User: One leucine on this target, an NTE family protein from Bacillota, lies against two aromatic side chains of a designed nanobody. What surrounds it?

Target: MSRPKIGLALSSGAARGLAHIGVLKVLEQEGIPVDFIAGSSMGSIIGVLYANGLNLDLCEQLAIRLKRKHWLDLTVPRRGFVIGDKVKELIGLLTHHKRLEELRIPTAVIATDLIAGERVVFTSGPIDEAVRASISIPGIFEPVRIGDRLLVDGGVIDRVPISVVREMGADFVIAVDVIPRISRVQVVNIFDVIAQTLGIMERELSNGQIRSADFVIHPDVSDISPTAFTRVEECIRRGEDEARAQVRQLKELIQNWQGESVNEFQNAE

Starting nanobody: QVQLVESGGGLVQPGRSLRLSCAASGYTERIFVAAWYRQAPGKQRELVASIYDDGETNYADSVKGRFTISRDNGKNTVYLQMNSLKPEDTAVYYCNVGLINYWGQGTQVTVSS

The predicted pose of the binder on its target:
Amino acid sequence: MSRPKIGLALSSGAARGLAHIGVLKVLEQEGIPVDFIAGSSMGSIIGVLYANGLNLDLCEQLAIRLKRKHWLDLTVPRRGFVIGDKVKELIGLLTHHKRLEELRIPTAVIATDLIAGERVVFTSGPIDEAVRASISIPGIFEPVRIGDRLLVDGGVIDRVPISVVREMGADFVIAVDVIPRISRVQVVNIFDVIAQTLGIMERELSNGQIRSADFVIHPDVSDISPTAFTRVEECIRRGEDEARAQVRQLKELIQNWQGESVNEFQNAE
Amino acid sequence: QVQLVESGGGLVQPGRSLRLSCAASGYTERIFVAAWYRQAPGKQRELVASIYDDGETNYADSVKGRFTISRDNGKNTVYLQMNSLKPEDTAVYYCNVGLINYWGQGTQVTVSS
């Protein structure tokens, strides 16, 4: 029996999404193959870097040491507080200005068309452009104009893009969801308000969608603020711990796969 | 295509110094971060030092205060000044630039009496 084609759906989550690095480290260490990736927001950053073949230990070191000055370019607010040019440049440098279709693992980046109210799925084109659109958190980052579209964060419409990796051809979908059911953080400033509000809306929109994954890894980051880019090492460790606790069960499900997903006995889709 | 060539290793007595160099030919992007790694026999490759494009540096606890990473702003060359060498510094040393997943041959550093 050939193995299932494995899709990895990486959720939005702002700073909490750094836990994706820890999850991916465990999946790689345990020899779990990844055939397709889809990511929203921070999930898209981690997704394209992994698909580009960057060593995850090096990615972790970069994330821990990255200072605000390397990615934060504030402006007088009109459509957002952060211009986003610095983070786009960094993604471009780290991906060697490649296009999505050049990645060794087929990868989709999710954004939201603010005007049309529609999901936008990037599977080709410049990586830095797609990711910059995907991370444009409303009210925090300036939206990105591409042609006639005005794009914002992918978490707005598809925070855990399970259906996207399924459509790409995945037989078995692993979802990594870093948005906690209950947040235990203080809401101190306008960025916290915006990020927490979007997280609540995103969670409510995706409640049923999570059940369509064949396996869910849900790191416990409930006590870490979505804006806490100073708790990187902790976020990564939380992802690692959760994945390690679940990896034996994951391996069993993959090894015992018989050409049908667990959900397909009860669901045609 | 990017090629990484490490040099400057050798056999030295404890307490002596060495200066490692790394030439990154074919790398045409701005180097955001560069690093030195080492791998001793039977051990995993470990990060020794890193330097960002703004000059900020980071060091492993085992080498802090003894090693200095630097770079030539006009060239894609990265250096590691290694002072007060100890036997536990014995390893093959590798450089990396831009987090690319390519490794050169490395340069052997052996510290023994």
């Amino acid at each position: 029996m050939s193995r299932p084609k494995i899709g990895l759906a990486l959720s939005s989550g702002a700073a909490r999404g750094l836990a994706h690095i820890g999850v991916l480290k465990v999946l790689e260490q345990e020899g779990i193959p990844v055939d397709f990736i889809a990511g929203s927001s921070m999930g898209s950053i981690i997704g394209v870097l992994y698909a580009n073949g960057l060593n995850l230990d090096l990615c972790e070191q970069l994330a821990i040491r990255l200072k605000r000055k390397h990615w934060l370019d504030l402006t007088v607010p009109r459509r957002g507080f952060v211009i986003g040019d610095k983070v786009k440049e960094l993604i471009g440098l780290l991906t060697h200005h490649k296009r999505l279709e050049e990645l060794r693992i087929p990868t989709a980046v999710i954004a939201t068309d603010l005007i049309a109210g529609e999901r936008v799925v990037f599977t080709s084109g410049p990586i830095d452009e797609a990711v910059r659109a995907s991370i444009s958190i409303p009210g925090i980052f300036e939206p990105v104009r591409i042609g006639d579209r005005l794009l914002v964060d992918g978490g707005v419409i598809d925070r855990v893009p399970i259906s996207v990796v399924r459509e790409m051809g995945a037989d078995f979908v692993i979802a990594v969801d870093v948005i906690p059911r209950i947040s235990r953080v203080q809401v101190v400033n306008i960025f916290d308000v915006i990020a927490q509000t979007l997280g609540i809306m995103e969670r409510e929109l995706s409640n049923g969608q999570i059940r369509s994954a064949d396996f869910v890894i849900h790191p416990d980051v409930s006590d870490i603020s979505p804006t806490a880019f100073t708790r990187v090492e902790e976020c990564i460790r939380r992802g690692e711990d959760e994945a390690r606790a679940q990896v034996r069960q994951l391996k069993e499900l993959i090894q015992n796969w018989q050409g049908e997903s667990v959900n397909e006995f009860q669901n045609a889709e | 295509q990017v090629q990484l060539v490490e040099s400057g290793g050798g056999l030295v007595q404890p307490g002596r110094s060495l200066r490692l160099s790394c030439a990154a030919s074919g790398y045409t992007e701005r180097i955001f971060v560069a690093a030195w790694y080492r791998q001793a026999p039977g051990k995993q490759r470990e990060l020794v030092a890193s330097i960002y494009d703004d000059g900020e540096t980071n060091y492993a606890d085992s080498v802090k205060g003894r090693f200095t990473i630097s770079r030539d702003n006009g060239k894609n060359t990265v250096y590691l000044q290694m002072n007060s060498l100890k036997p536990e510094d014995t390893a093959v040393y590798y450089c990396n630039v831009g987090l690319i997943n390519y490794w050169g041959q490395g340069t052997q550093v052996t510290v023994s009496s």

Reply: That is L62, numbering sequentially along each chain, with no antibody scheme. It shares a hydrophobic, mostly helical patch with L54, L58, L66, L90, L93 and L94, bordered by R65, K67, K69 and E89. All structures and outcomes here are computed predictions, judged at the interface, rather than measurements.

User: What happens with T to W at binder position 57 and N to H at 101?

Reply: This variant is predicted to bind worse than the start. T57 has no steady target contact, while N101, in CDR3, hydrogen-bonds to the backbone of target G53. The variant has no reliable pose, and neither mutation can be blamed alone.

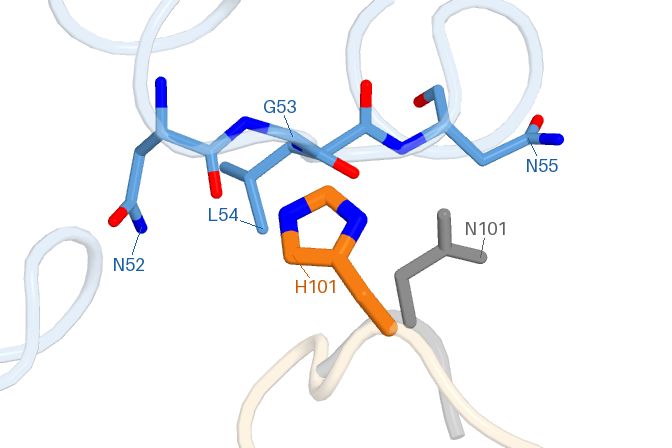
N101H overlaid on the earlier pose near target G53 and N55, with the old side chain gray, the new orange and target residues blue. Dashes in these pictures mark polar contacts in a single prediction; the description keeps to bonds found in a majority of the models.

User: And R to G at position 30?

Reply: The modelled interaction gets weaker. R30, in CDR1, forms a salt bridge with target E89 and rests against L93. Glycine can supply neither contact, which may explain why the pose becomes uncertain.

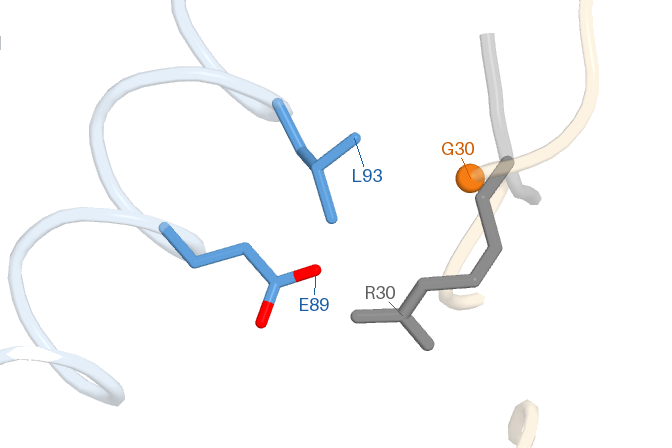
R30G overlaid on the earlier pose, with target E89 and L93.

User: What about F to M at position 32?

Reply: It is predicted to destabilize the complex. The ring of F32, in CDR1, sits among target L62, L66, H70 and L90. Methionine yields no dependable pose; though hydrophobic, it probably cannot replace that broad, rigid surface.

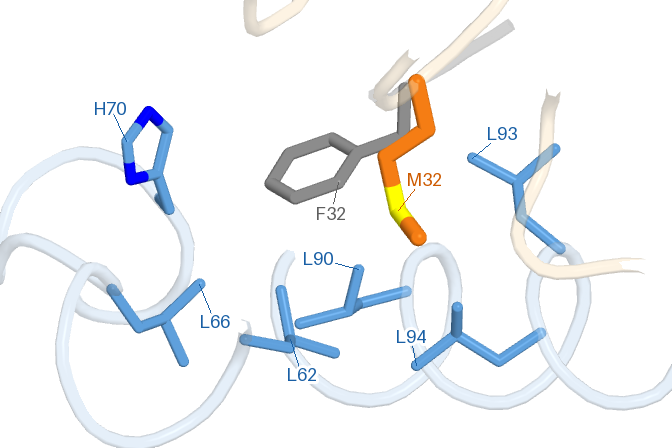
F32M overlaid on the earlier pose, among target L62, L66, H70 and L90.

User: How does N to P at position 101 fare?

Reply: It is predicted to be deleterious. Proline cannot donate asparagine's hydrogen bond to target G53, and it constrains the backbone. Either could matter, but the variant's placement is too uncertain to tell.

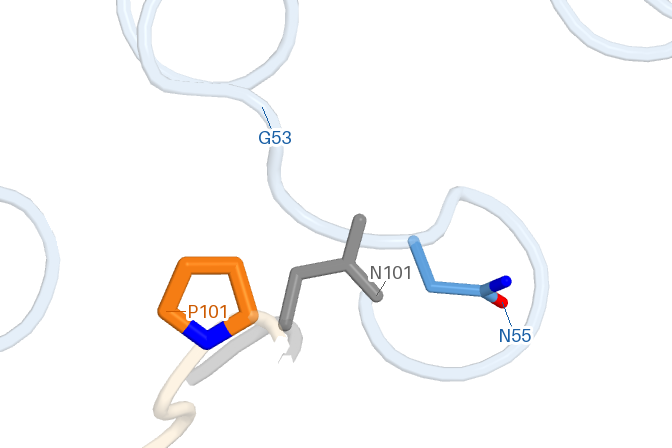
N101P overlaid on the earlier pose, beside target G53 and N55.

User: Y to H at position 27?

Reply: That is predicted to weaken binding. Y27, in CDR1, leans on target H96. The smaller histidine might cover it less well, though no trustworthy pose shows this.

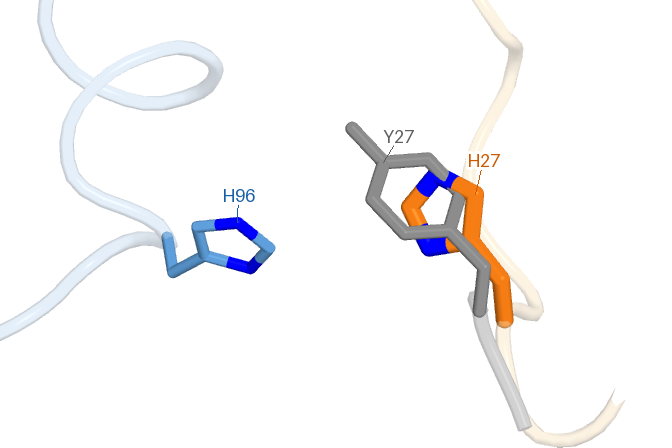
Y27H overlaid on the earlier pose, next to target H96.

User: What does E to D at position 56 do?

Reply: The variant is predicted to bind better and becomes the running best. E56, in CDR2, only lies against target K67, whereas D56 forms salt bridges with both K67 and K69. The charge is unchanged, so the shorter side chain seems to position it better. Other contacts shift too: binder W103 gains target L58, while binder N58 loses its hydrogen bond to R65.

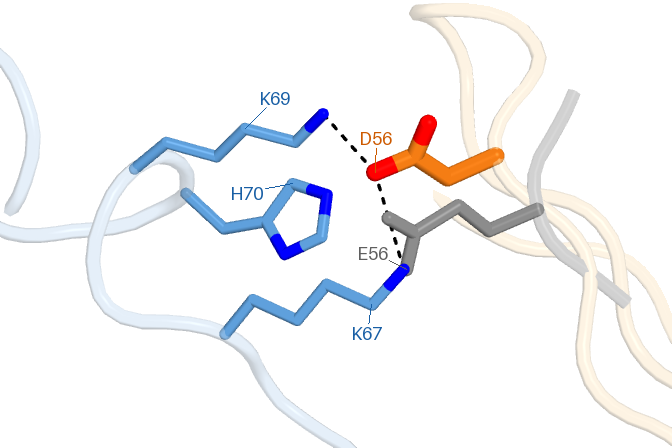
E56D with target K67, K69 and H70.

User: With D56 in place, what about N to E at position 58 and N to T at 101?

Reply: The modelled interaction gets much weaker. In the running best, binder N58 touches target R65, and N101 touches G53 and N55. Glutamate might seem a natural partner for arginine, but no convincing pose emerges, and the two mutations' effects cannot be separated.

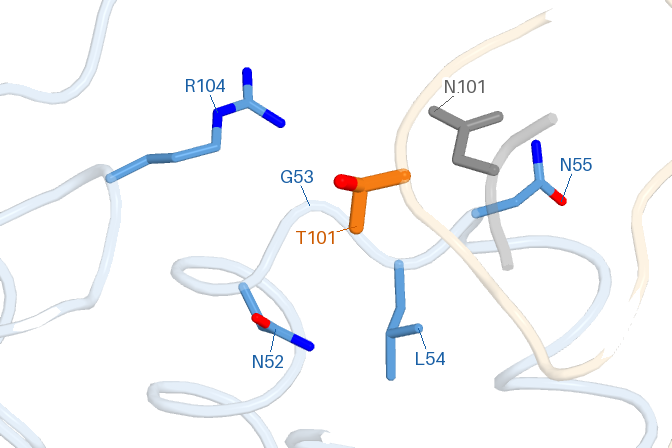
N101T near target G53, L54 and N55.

User: And N to S at position 101?

Reply: It is predicted to be neutral, so the running best keeps asparagine. Serine only grazes target G53, N55 and R104, while binder Y52 gains contact with R65. Close packing at 101 therefore seems dispensable.

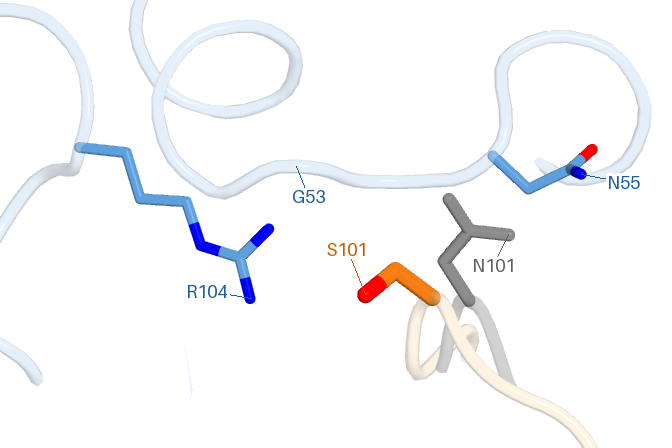
N101S with target G53, N55 and R104.

User: How about Y to R at position 27?

Reply: This variant is predicted to bind worse. It has no settled pose, and Y27 hardly reaches target H96 in the running best, so the contacts do not explain the loss.

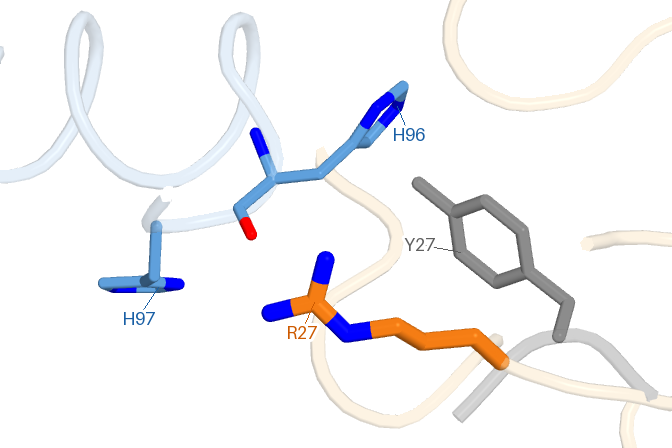
Y27R overlaid on the earlier pose, near target H96 and H97.

User: What comes of Y to F at position 52 with N to Y at 58?

Reply: Together they are predicted to strengthen binding greatly, giving a new running best. In CDR2, Y52 touches target L62 and H70; F52 keeps both and adds R65 and L66. Binder Y58 lies along R65, as asparagine does, and also hydrogen-bonds to it. Elsewhere, binder L99 gains a backbone-to-backbone hydrogen bond with target N55. Dropping a hydroxyl beside leucines and laying a ring against arginine are both plausible gains, but neither is tested alone.

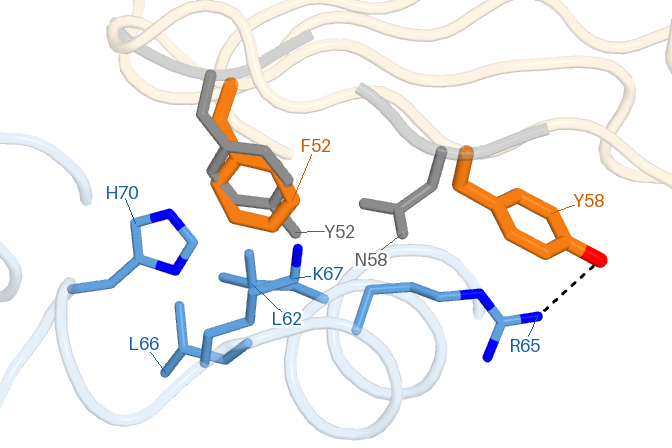
Y52F and N58Y with target L62, R65, L66 and H70.

User: On that design, what does G to K at position 98 do?

Reply: It is predicted to destabilize the complex severely. G98, in CDR3, just brushes target L54 and L94. Lysine meets H96 instead, and binder E29 loses its hydrogen bond to H97, V33 its contact with L62, and L99 its contact with C59. A long, charged side chain here probably disturbs the fit.

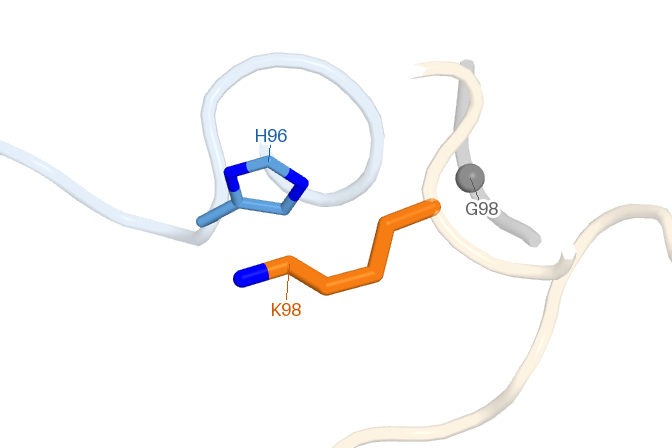
G98K beside target H96.

User: What about L to V at position 99 and N to V at 101?

Reply: The pair is predicted to be strongly deleterious. Binder L99 nestles among target L54, L58, C59, L62 and L94, and N101 now hydrogen-bonds to N55. Valine has less reach than leucine and lacks asparagine's polar group. With two mutations and no credible pose, the cause stays open.

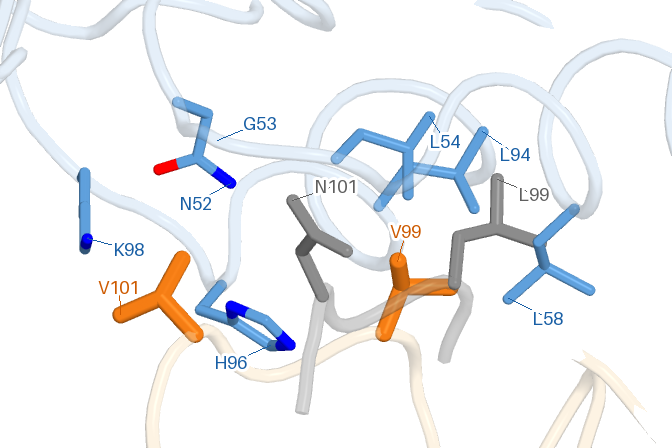
L99V and N101V near target G53, L54, L58 and L94.

User: And F to L at position 32?

Reply: This is predicted to weaken binding sharply. In the running best, F32 contacts target L62, L66, H70, L90 and L93; leucine retains only L90. Binder V33 also loses L62. As with methionine, hydrophobicity without the ring appears insufficient.

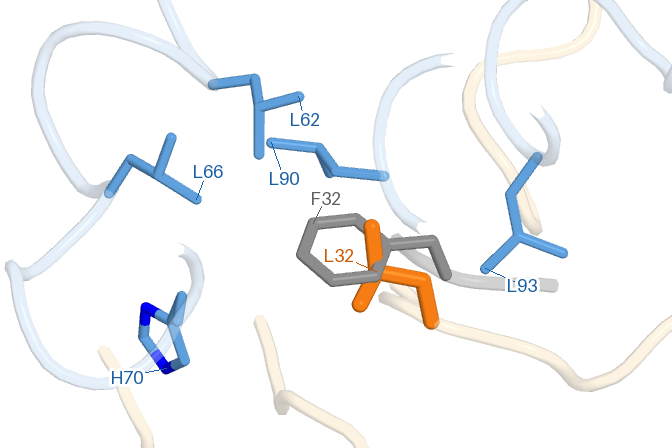
F32L among target L62, L66, H70, L90 and L93.

User: What happens with V to W at position 33?

Reply: The modelled interaction gets much stronger, and this variant becomes the running best. V33, in CDR1, touches only target L62, while tryptophan spans Q61 as well. Its large ring probably buries more of that helix face.

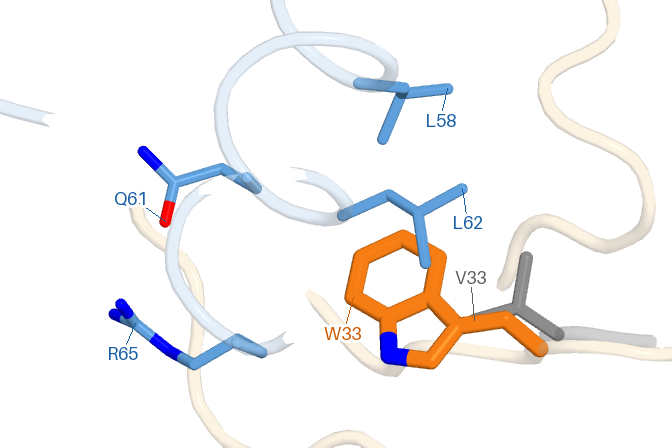
V33W with target L58, Q61, L62 and R65.

User: Which design is best overall?

Reply: That variant, which carries V to W at 33, Y to F at 52, E to D at 56 and N to Y at 58. It is predicted to bind far better than the start, with a confidently modelled interface.

Final nanobody: QVQLVESGGGLVQPGRSLRLSCAASGYTERIFWAAWYRQAPGKQRELVASIFDDGDTYYADSVKGRFTISRDNGKNTVYLQMNSLKPEDTAVYYCNVGLINYWGQGTQVTVSS

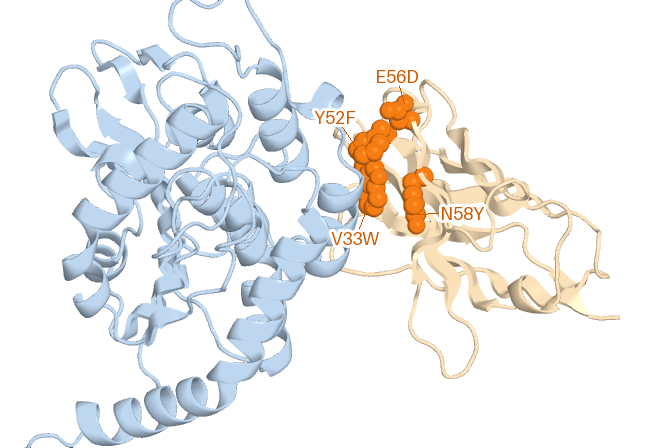
The whole final complex, target pale blue and binder pale orange, with side chains that differ from the start as orange spheres.

User: So what does this target want from a binder?

Reply: The predictions favor broad hydrophobic coverage around target L62, from the binder's aromatic F32, W33 and F52, with L99 reaching into the neighboring leucines. At the rim they favor matched polar partners: binder R30 for target E89, the short acidic D56 for K67 and K69, and Y58 for R65, although Y58 and F52 are supported only as a pair.

They also favor keeping tyrosine at binder position 27, glycine at 98, and asparagine or serine at 101. The changes they weigh against are methionine or leucine at 32, glycine at 30, histidine or arginine at 27, lysine at 98 and proline at 101.